Biochemist: Our target is an RNase H type-1 domain-containing protein from an unclassified Caudoviricetes phage, or possibly one domain of it. The binder is a 63-residue minibinder.

Target sequence: MIRSFSKSGSTSMLTDKEKAFNSYCLTNKEVSYNLMRIEMAVVQMSYYCNRSSDVTLTTDSSEVLDAIYTVLTNEGFKYSFNLPNKVLTISIF

Starting binder: PSELEQVRMRISANFARAAELFRLVEESDDDGEYKRYARQFHDVFTQLRKDVALNNQLEAELQ

Predicted starting complex, target first:
Amino acid sequence: MIRSFSKSGSTSMLTDKEKAFNSYCLTNKEVSYNLMRIEMAVVQMSYYCNRSSDVTLTTDSSEVLDAIYTVLTNEGFKYSFNLPNKVLTISIF
Amino acid sequence: PSELEQVRMRISANFARAAELFRLVEESDDDGEYKRYARQFHDVFTQLRKDVALNNQLEAELQ
């Protein structure tokens, strides 16, 4: 039973802007590569019950960071970034 | 096998598949190959998140 997710019924179709953003994330290699590393860290963190995980990014580009933040925010993760060391800390709730 | 065992088998298989897709992404030489493997990786990750959430729910129910 998934009634707690019924709020998303109004978002069953993606806007053109959302489609373009998703395409950008898949095709920009810096965004895509770092997102894949983040995705692996997140699923491992959840499965092994770790409170948080640190991922060292390959870039500190503000464009790439904004894309990563947008994805993490949309997926509901908590995060912080240490700019000098390029370390992203991710936690689940 | 139990529901929990089936879920764990899927998780194990999909961890292995995600690792292989990541390796293929790193080794890809052209944008078409890169995009294909990256898309497959994201699809596997989506399934992994669902199965890990289910695993954790089932473990909590056994308490």
């Amino acid at each position: 039973m998934i009634r707690s997710f019924s709020k998303s019924g109004s978002t069953s179709m993606l806007t053109d802007k959302e489609k373009a953003f998703n395409s950008y994330c898949l095709t920009n290699k810096e965004v895509s590569y770092n997102l894949m590393r983040i995705e692996m860290a997140v699923v491992q963190m959840s499965y092994y019950c770790n409170r948080s995980s640190d991922v060292t990014l390959t870039t500190d580009s503000s464009e790439v960071l904004d894309a990563i933040y947008t994805v993490l925010t949309n997926e509901g993760f908590k995060y912080s970034f240490n700019l000098p060391n390029k370390v992203l800390t991710i936690s689940i709730f | 096998p139990s529901e929990l065992e089936q879920v764990r088998m899927r998780i194990s298989a999909n961890f292995a598949r995600a690792a292989e897709l990541f390796r293929l992404v790193e080794e890809s030489d052209d944008d078409g190959e890169y995009k294909r493997y990256a898309r497959q990786f994201h699809d596997v990750f989506t399934q992994l998140r669902k199965d890990v959430a289910l695993n954790n729910q089932l473990e909590a129910e056994l308490q």

Where do they meet?

Structural biologist: The binder's two helices lie against a mostly helical site, running from target K29 and Y33, past M36 and M40, to S46 and Y47. All the structures and binding outcomes here come from computation rather than measurement.

Biochemist: What does the first step, binder mutation N56Y, do?

Structural biologist: Predicted affinity rises, making this variant the current lead. The asparagine, on helix 2, hydrogen-bonds to target S46. Tyrosine instead bonds to the backbone of target Y47 and rests against Y47 and C49, so the gain may come from its ring covering more surface.

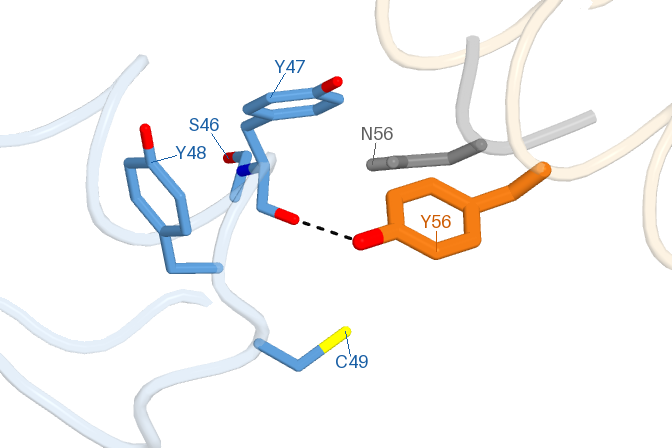
N56Y, with the old side chain gray, the new one orange, and target S46, Y47, Y48 and C49 blue. Only one of the repeated predictions is pictured each time, with dashes for its possible hydrogen bonds; a bond that most other predictions lack is treated as absent in the text.

Biochemist: And F15S, on helix 1?

Structural biologist: It underperforms the current lead in silico. Phenylalanine lies against target V43, Q44 and Y47, whereas the small, polar serine makes no lasting contact, probably leaving that patch uncovered.

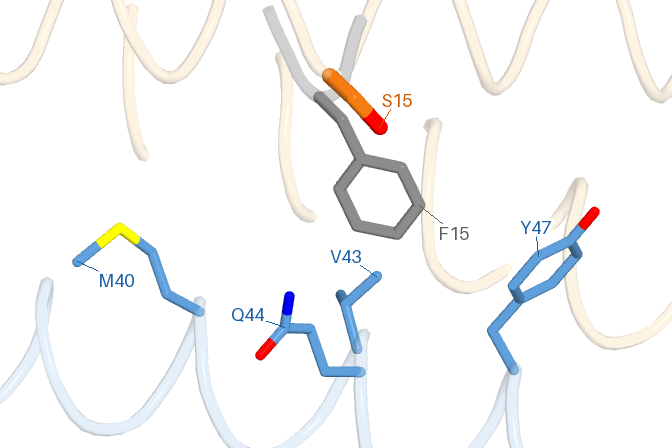
F15S beside target M40, V43, Q44 and Y47.

Biochemist: What about F41K, on helix 2?

Structural biologist: Predicted affinity falls sharply. The ring contacts target M36, E39 and M40, but the lysine variant cannot be placed reliably on the target. Burying a charge beside the methionines is a plausible cost, even with a glutamate nearby.

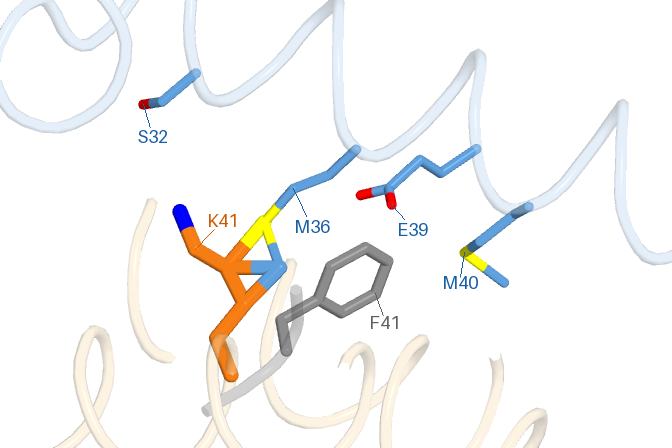
F41K with target S32, M36, E39 and M40.

Biochemist: How does V52Q fare?

Structural biologist: Predicted affinity is about level, so valine stays. On helix 2 it touches target S46 and Y47. Glutamine keeps S46 and trades Y47 for a hydrogen bond to the backbone of target V43, while binder Y56 loses its bond to Y47. The gains and losses may cancel.

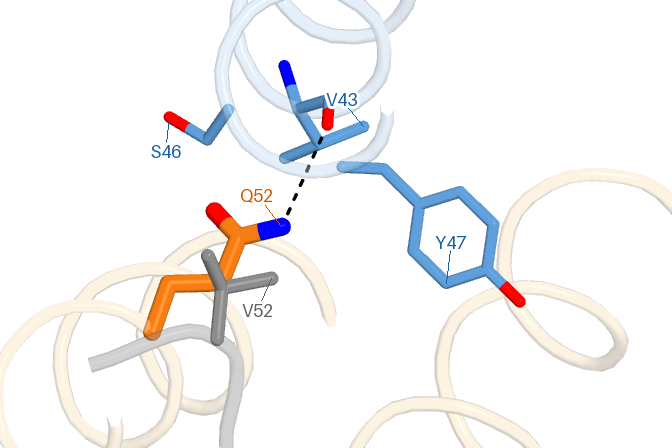
V52Q near target V43, S46 and Y47.

Biochemist: What happens with Y56M?

Structural biologist: Predicted affinity falls. Methionine holds neither tyrosine's hydrogen bond nor its packing against target Y47 and C49. A flexible hydrophobic chain seems a poor substitute for a ring here.

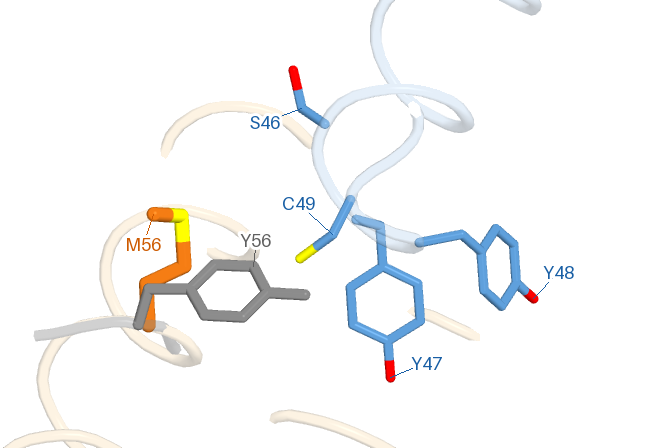
Y56M alongside target S46, Y47, Y48 and C49.

Biochemist: What about E26Q and Y34W together?

Structural biologist: The pair outperforms in silico by a wide margin and becomes the current lead. On helix 1, glutamine keeps glutamate's hydrogen bond and packing with target Y33, and adds a backbone hydrogen bond to target K29. On helix 2, tyrosine touches target K29 and hydrogen-bonds to S32, while the broader tryptophan spreads across T27, N28, K29 and S32. That coverage may outweigh the loss of binder D31's salt bridge to K29, but this step cannot divide the credit between the mutations.

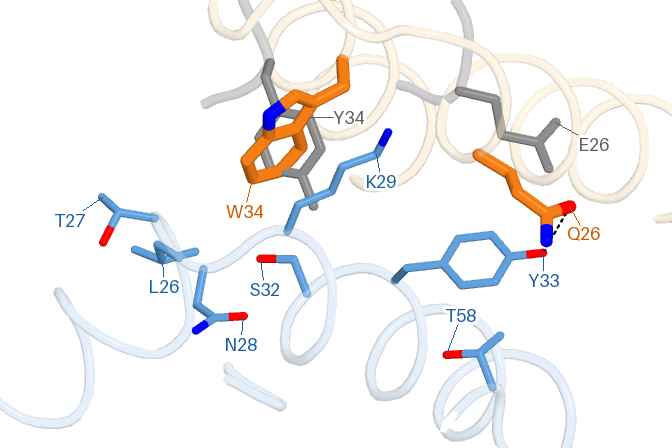
Y34W and E26Q with target T27, N28, K29, S32 and Y33.

Biochemist: And V25W, on helix 1?

Structural biologist: There is a large fall in predicted affinity. Both side chains touch target Y33 and M36. Tryptophan also leans on target K29, but the backbone hydrogen bonds from binder positions 25 and 26 to K29 disappear. Its bulk probably prevents a close approach.

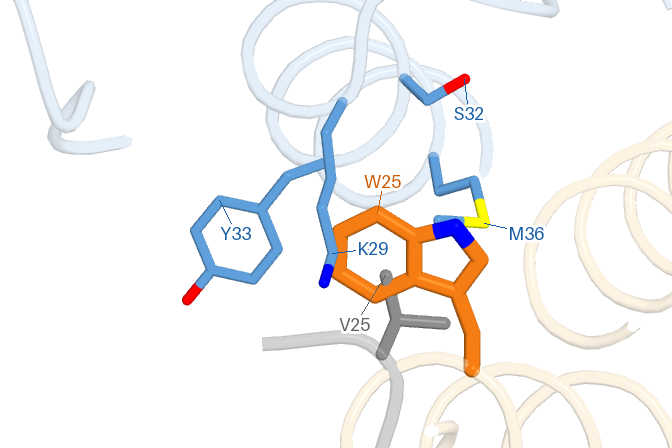
V25W beside target K29, S32, Y33 and M36.

Biochemist: How does A18V with W34Y compare?

Structural biologist: It underperforms in silico. Position 18, on helix 1, touches target M40 either way. The restored tyrosine hydrogen-bonds to target S32 and the L26 backbone, but gives up tryptophan's contacts with T27 and N28. That suggests coverage matters more than those bonds, although A18V could contribute.

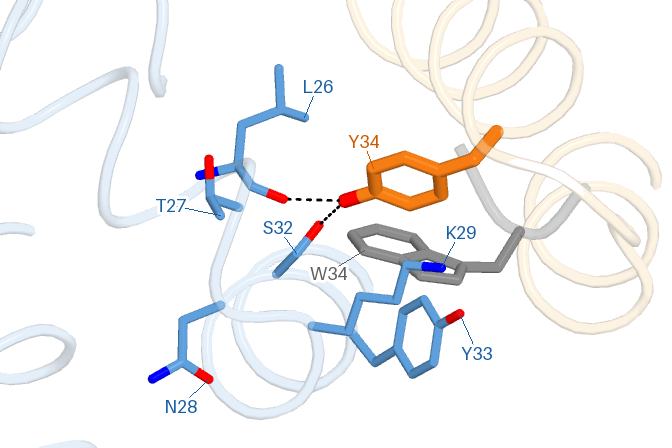
W34Y near target L26, T27, N28, K29 and S32.

Biochemist: What comes of F45L plus Y56F?

Structural biologist: Predicted affinity holds roughly steady, and neither is carried forward. Leucine, on helix 2, retains the contacts with target E39 and V43 but loses S4. Phenylalanine at 56 still meets target Y47 and C49 without tyrosine's hydrogen bonding, hinting that the ring matters more than the hydroxyl.

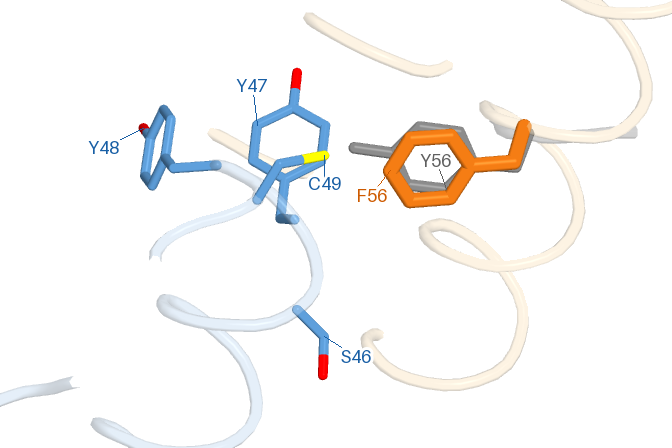
Y56F with target S46, Y47, Y48 and C49.

Biochemist: And F15I?

Structural biologist: It about matches the current lead in silico and is not kept. Phenylalanine now contacts target M40, Q44, Y47 and Y48, while isoleucine only grazes M40, Q44 and Y48. The contacts don't explain why this costs so little, though isoleucine, unlike serine, preserves hydrophobic bulk.

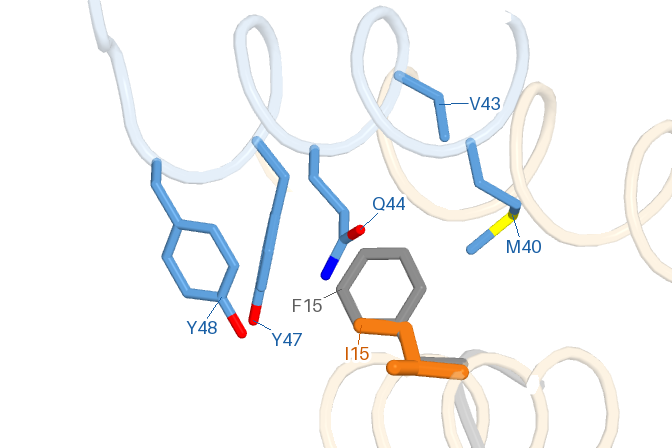
F15I beside target M40, Q44, Y47 and Y48.

Biochemist: What about S28I combined with F41K?

Structural biologist: Predicted affinity falls steeply. Binder S28, in the loop, makes a backbone hydrogen bond to target K29, and F41 covers target M36, E39 and M40. The variant has no dependable bound arrangement to compare. F41K alone is already very costly in the earlier lead, so the effect of S28I is unknown.

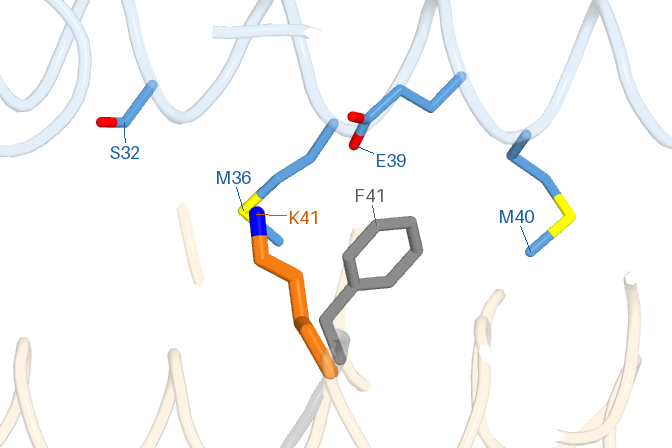
F41K, with the variant laid onto the earlier design's pose, near target S32, M36, E39 and M40.

Biochemist: What does W34E do?

Structural biologist: It underperforms heavily in silico. Glutamate forms a salt bridge with target K29, as does binder D31, but tryptophan's contacts with target T27, N28 and S32 vanish. Charge pairing apparently cannot replace a broad aromatic face.

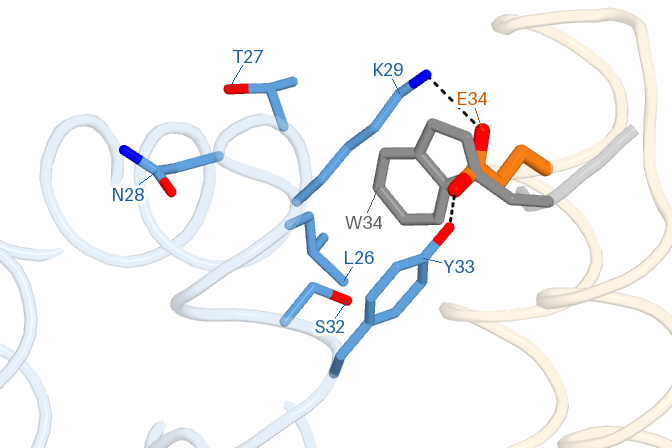
W34E alongside target T27, N28, K29 and S32.

Biochemist: And F15V with H42E?

Structural biologist: Predicted affinity hardly moves, so the current lead stands. Of phenylalanine's partners, valine keeps only target M40. On helix 2, histidine just brushes target R3 and S4, whereas glutamate forms a salt bridge with R3. The mutations may offset each other, or both may matter little.

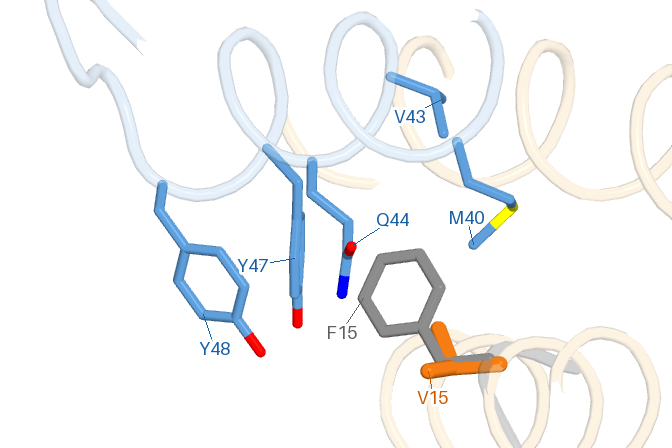
F15V near target M40, Q44, Y47 and Y48.

Biochemist: How does F45L do alone?

Structural biologist: It comes out about even in silico, and phenylalanine stays. Leucine again loses target S4 while holding E39 and V43, so a smaller hydrophobic side chain appears sufficient.

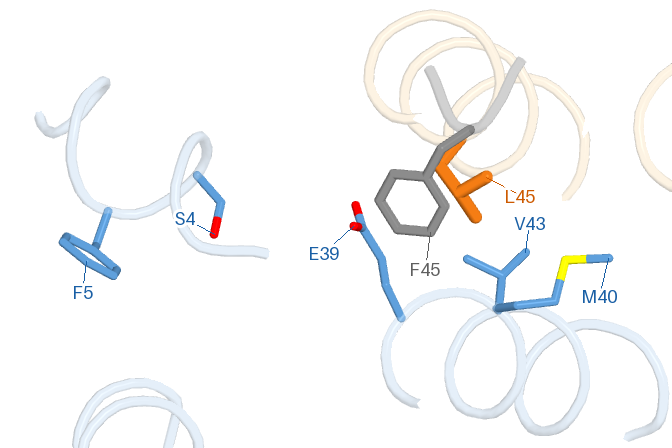
F45L with target S4, E39, M40 and V43.

Biochemist: What about R8A, on helix 1?

Structural biologist: Predicted affinity is essentially unchanged, and the mutation is set aside. Arginine and alanine both merely skim target Y47, consistent with a position at the rim of the interface.

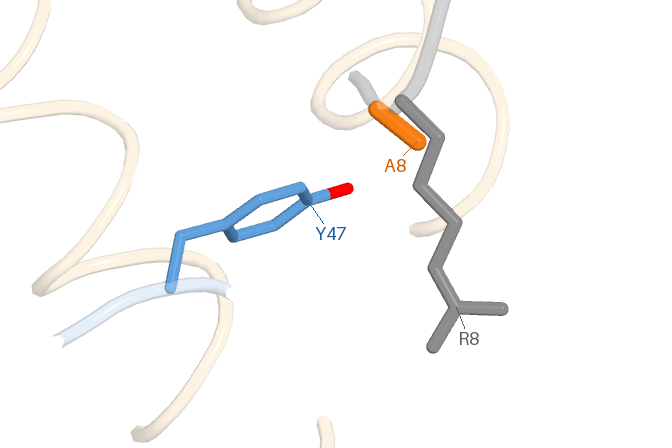
R8A beside target Y47.

Biochemist: And F41L?

Structural biologist: Predicted affinity rises, and this becomes the current lead. Leucine touches only target M36, giving up the ring's contacts with E39 and M40. However, binder A38, H42 and F45 all gain contact with M36, with F45 leaving target V43. A smaller side chain that stays nonpolar, unlike lysine, may let helix 2 settle around that methionine.

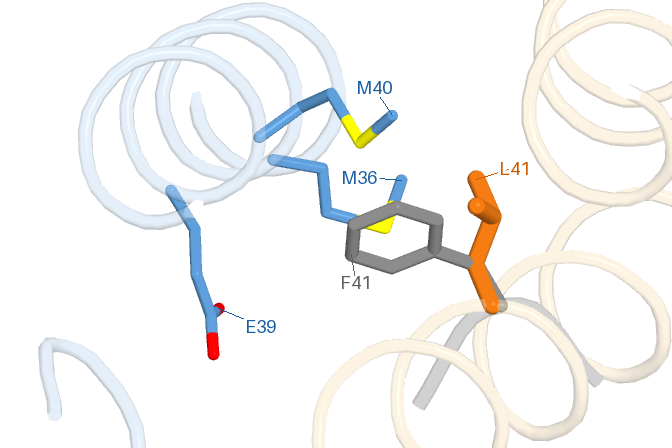
F41L near target M36, E39 and M40.

Biochemist: What happens with F15I and F22P?

Structural biologist: Together they underperform severely in silico. F22, on helix 1, spans target Y33, M36, R37 and M40, while proline reaches only Y33. Isoleucine at 15 keeps only target M40. Proline tends to disrupt helices and F15I alone is about neutral in the previous lead, so F22P is the likelier cause, though it is not isolated.

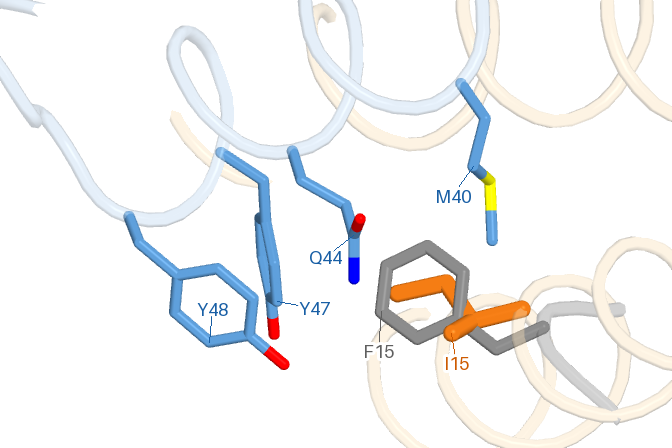
F15I with target M40, Q44, Y47 and Y48.

Biochemist: Which design is best overall?

Structural biologist: The one carrying E26Q, Y34W, F41L and N56Y. It far outperforms the start in silico, and its interface is predicted with confidence.

Its sequence: PSELEQVRMRISANFARAAELFRLVQESDDDGEWKRYARQLHDVFTQLRKDVALNYQLEAELQ

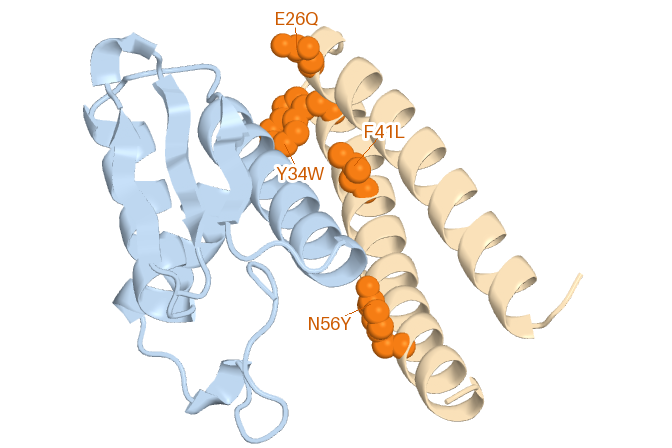
The final complex, with the target pale blue, the binder pale orange, and side chains that differ from the start as orange spheres.

Biochemist: So what does this target want from a binder?

Structural biologist: The predictions favor a nonpolar center with an aromatic residue at each end. In the center, binder F22, L41 and F45 gather around target M36, with F22 and F45 also covering M40. Leucine is preferred to phenylalanine at 41, and either serves at 45 when 41 is phenylalanine. Binder position 15 accepts phenylalanine or isoleucine.

At one end, they favor binder W34 across target T27, N28, K29 and S32, alongside Q26 and a compact V25, whose backbones hydrogen-bond to K29. At the other, they favor a ring at binder position 56, tyrosine or probably phenylalanine, against target Y47 and C49.

They disfavor lysine at 41, glutamate at 34, tryptophan at 25, serine at 15, methionine or asparagine at 56, and probably proline at 22. Overall, predicted affinity seems to depend more on well-fitted packing than on extra salt bridges or sheer size.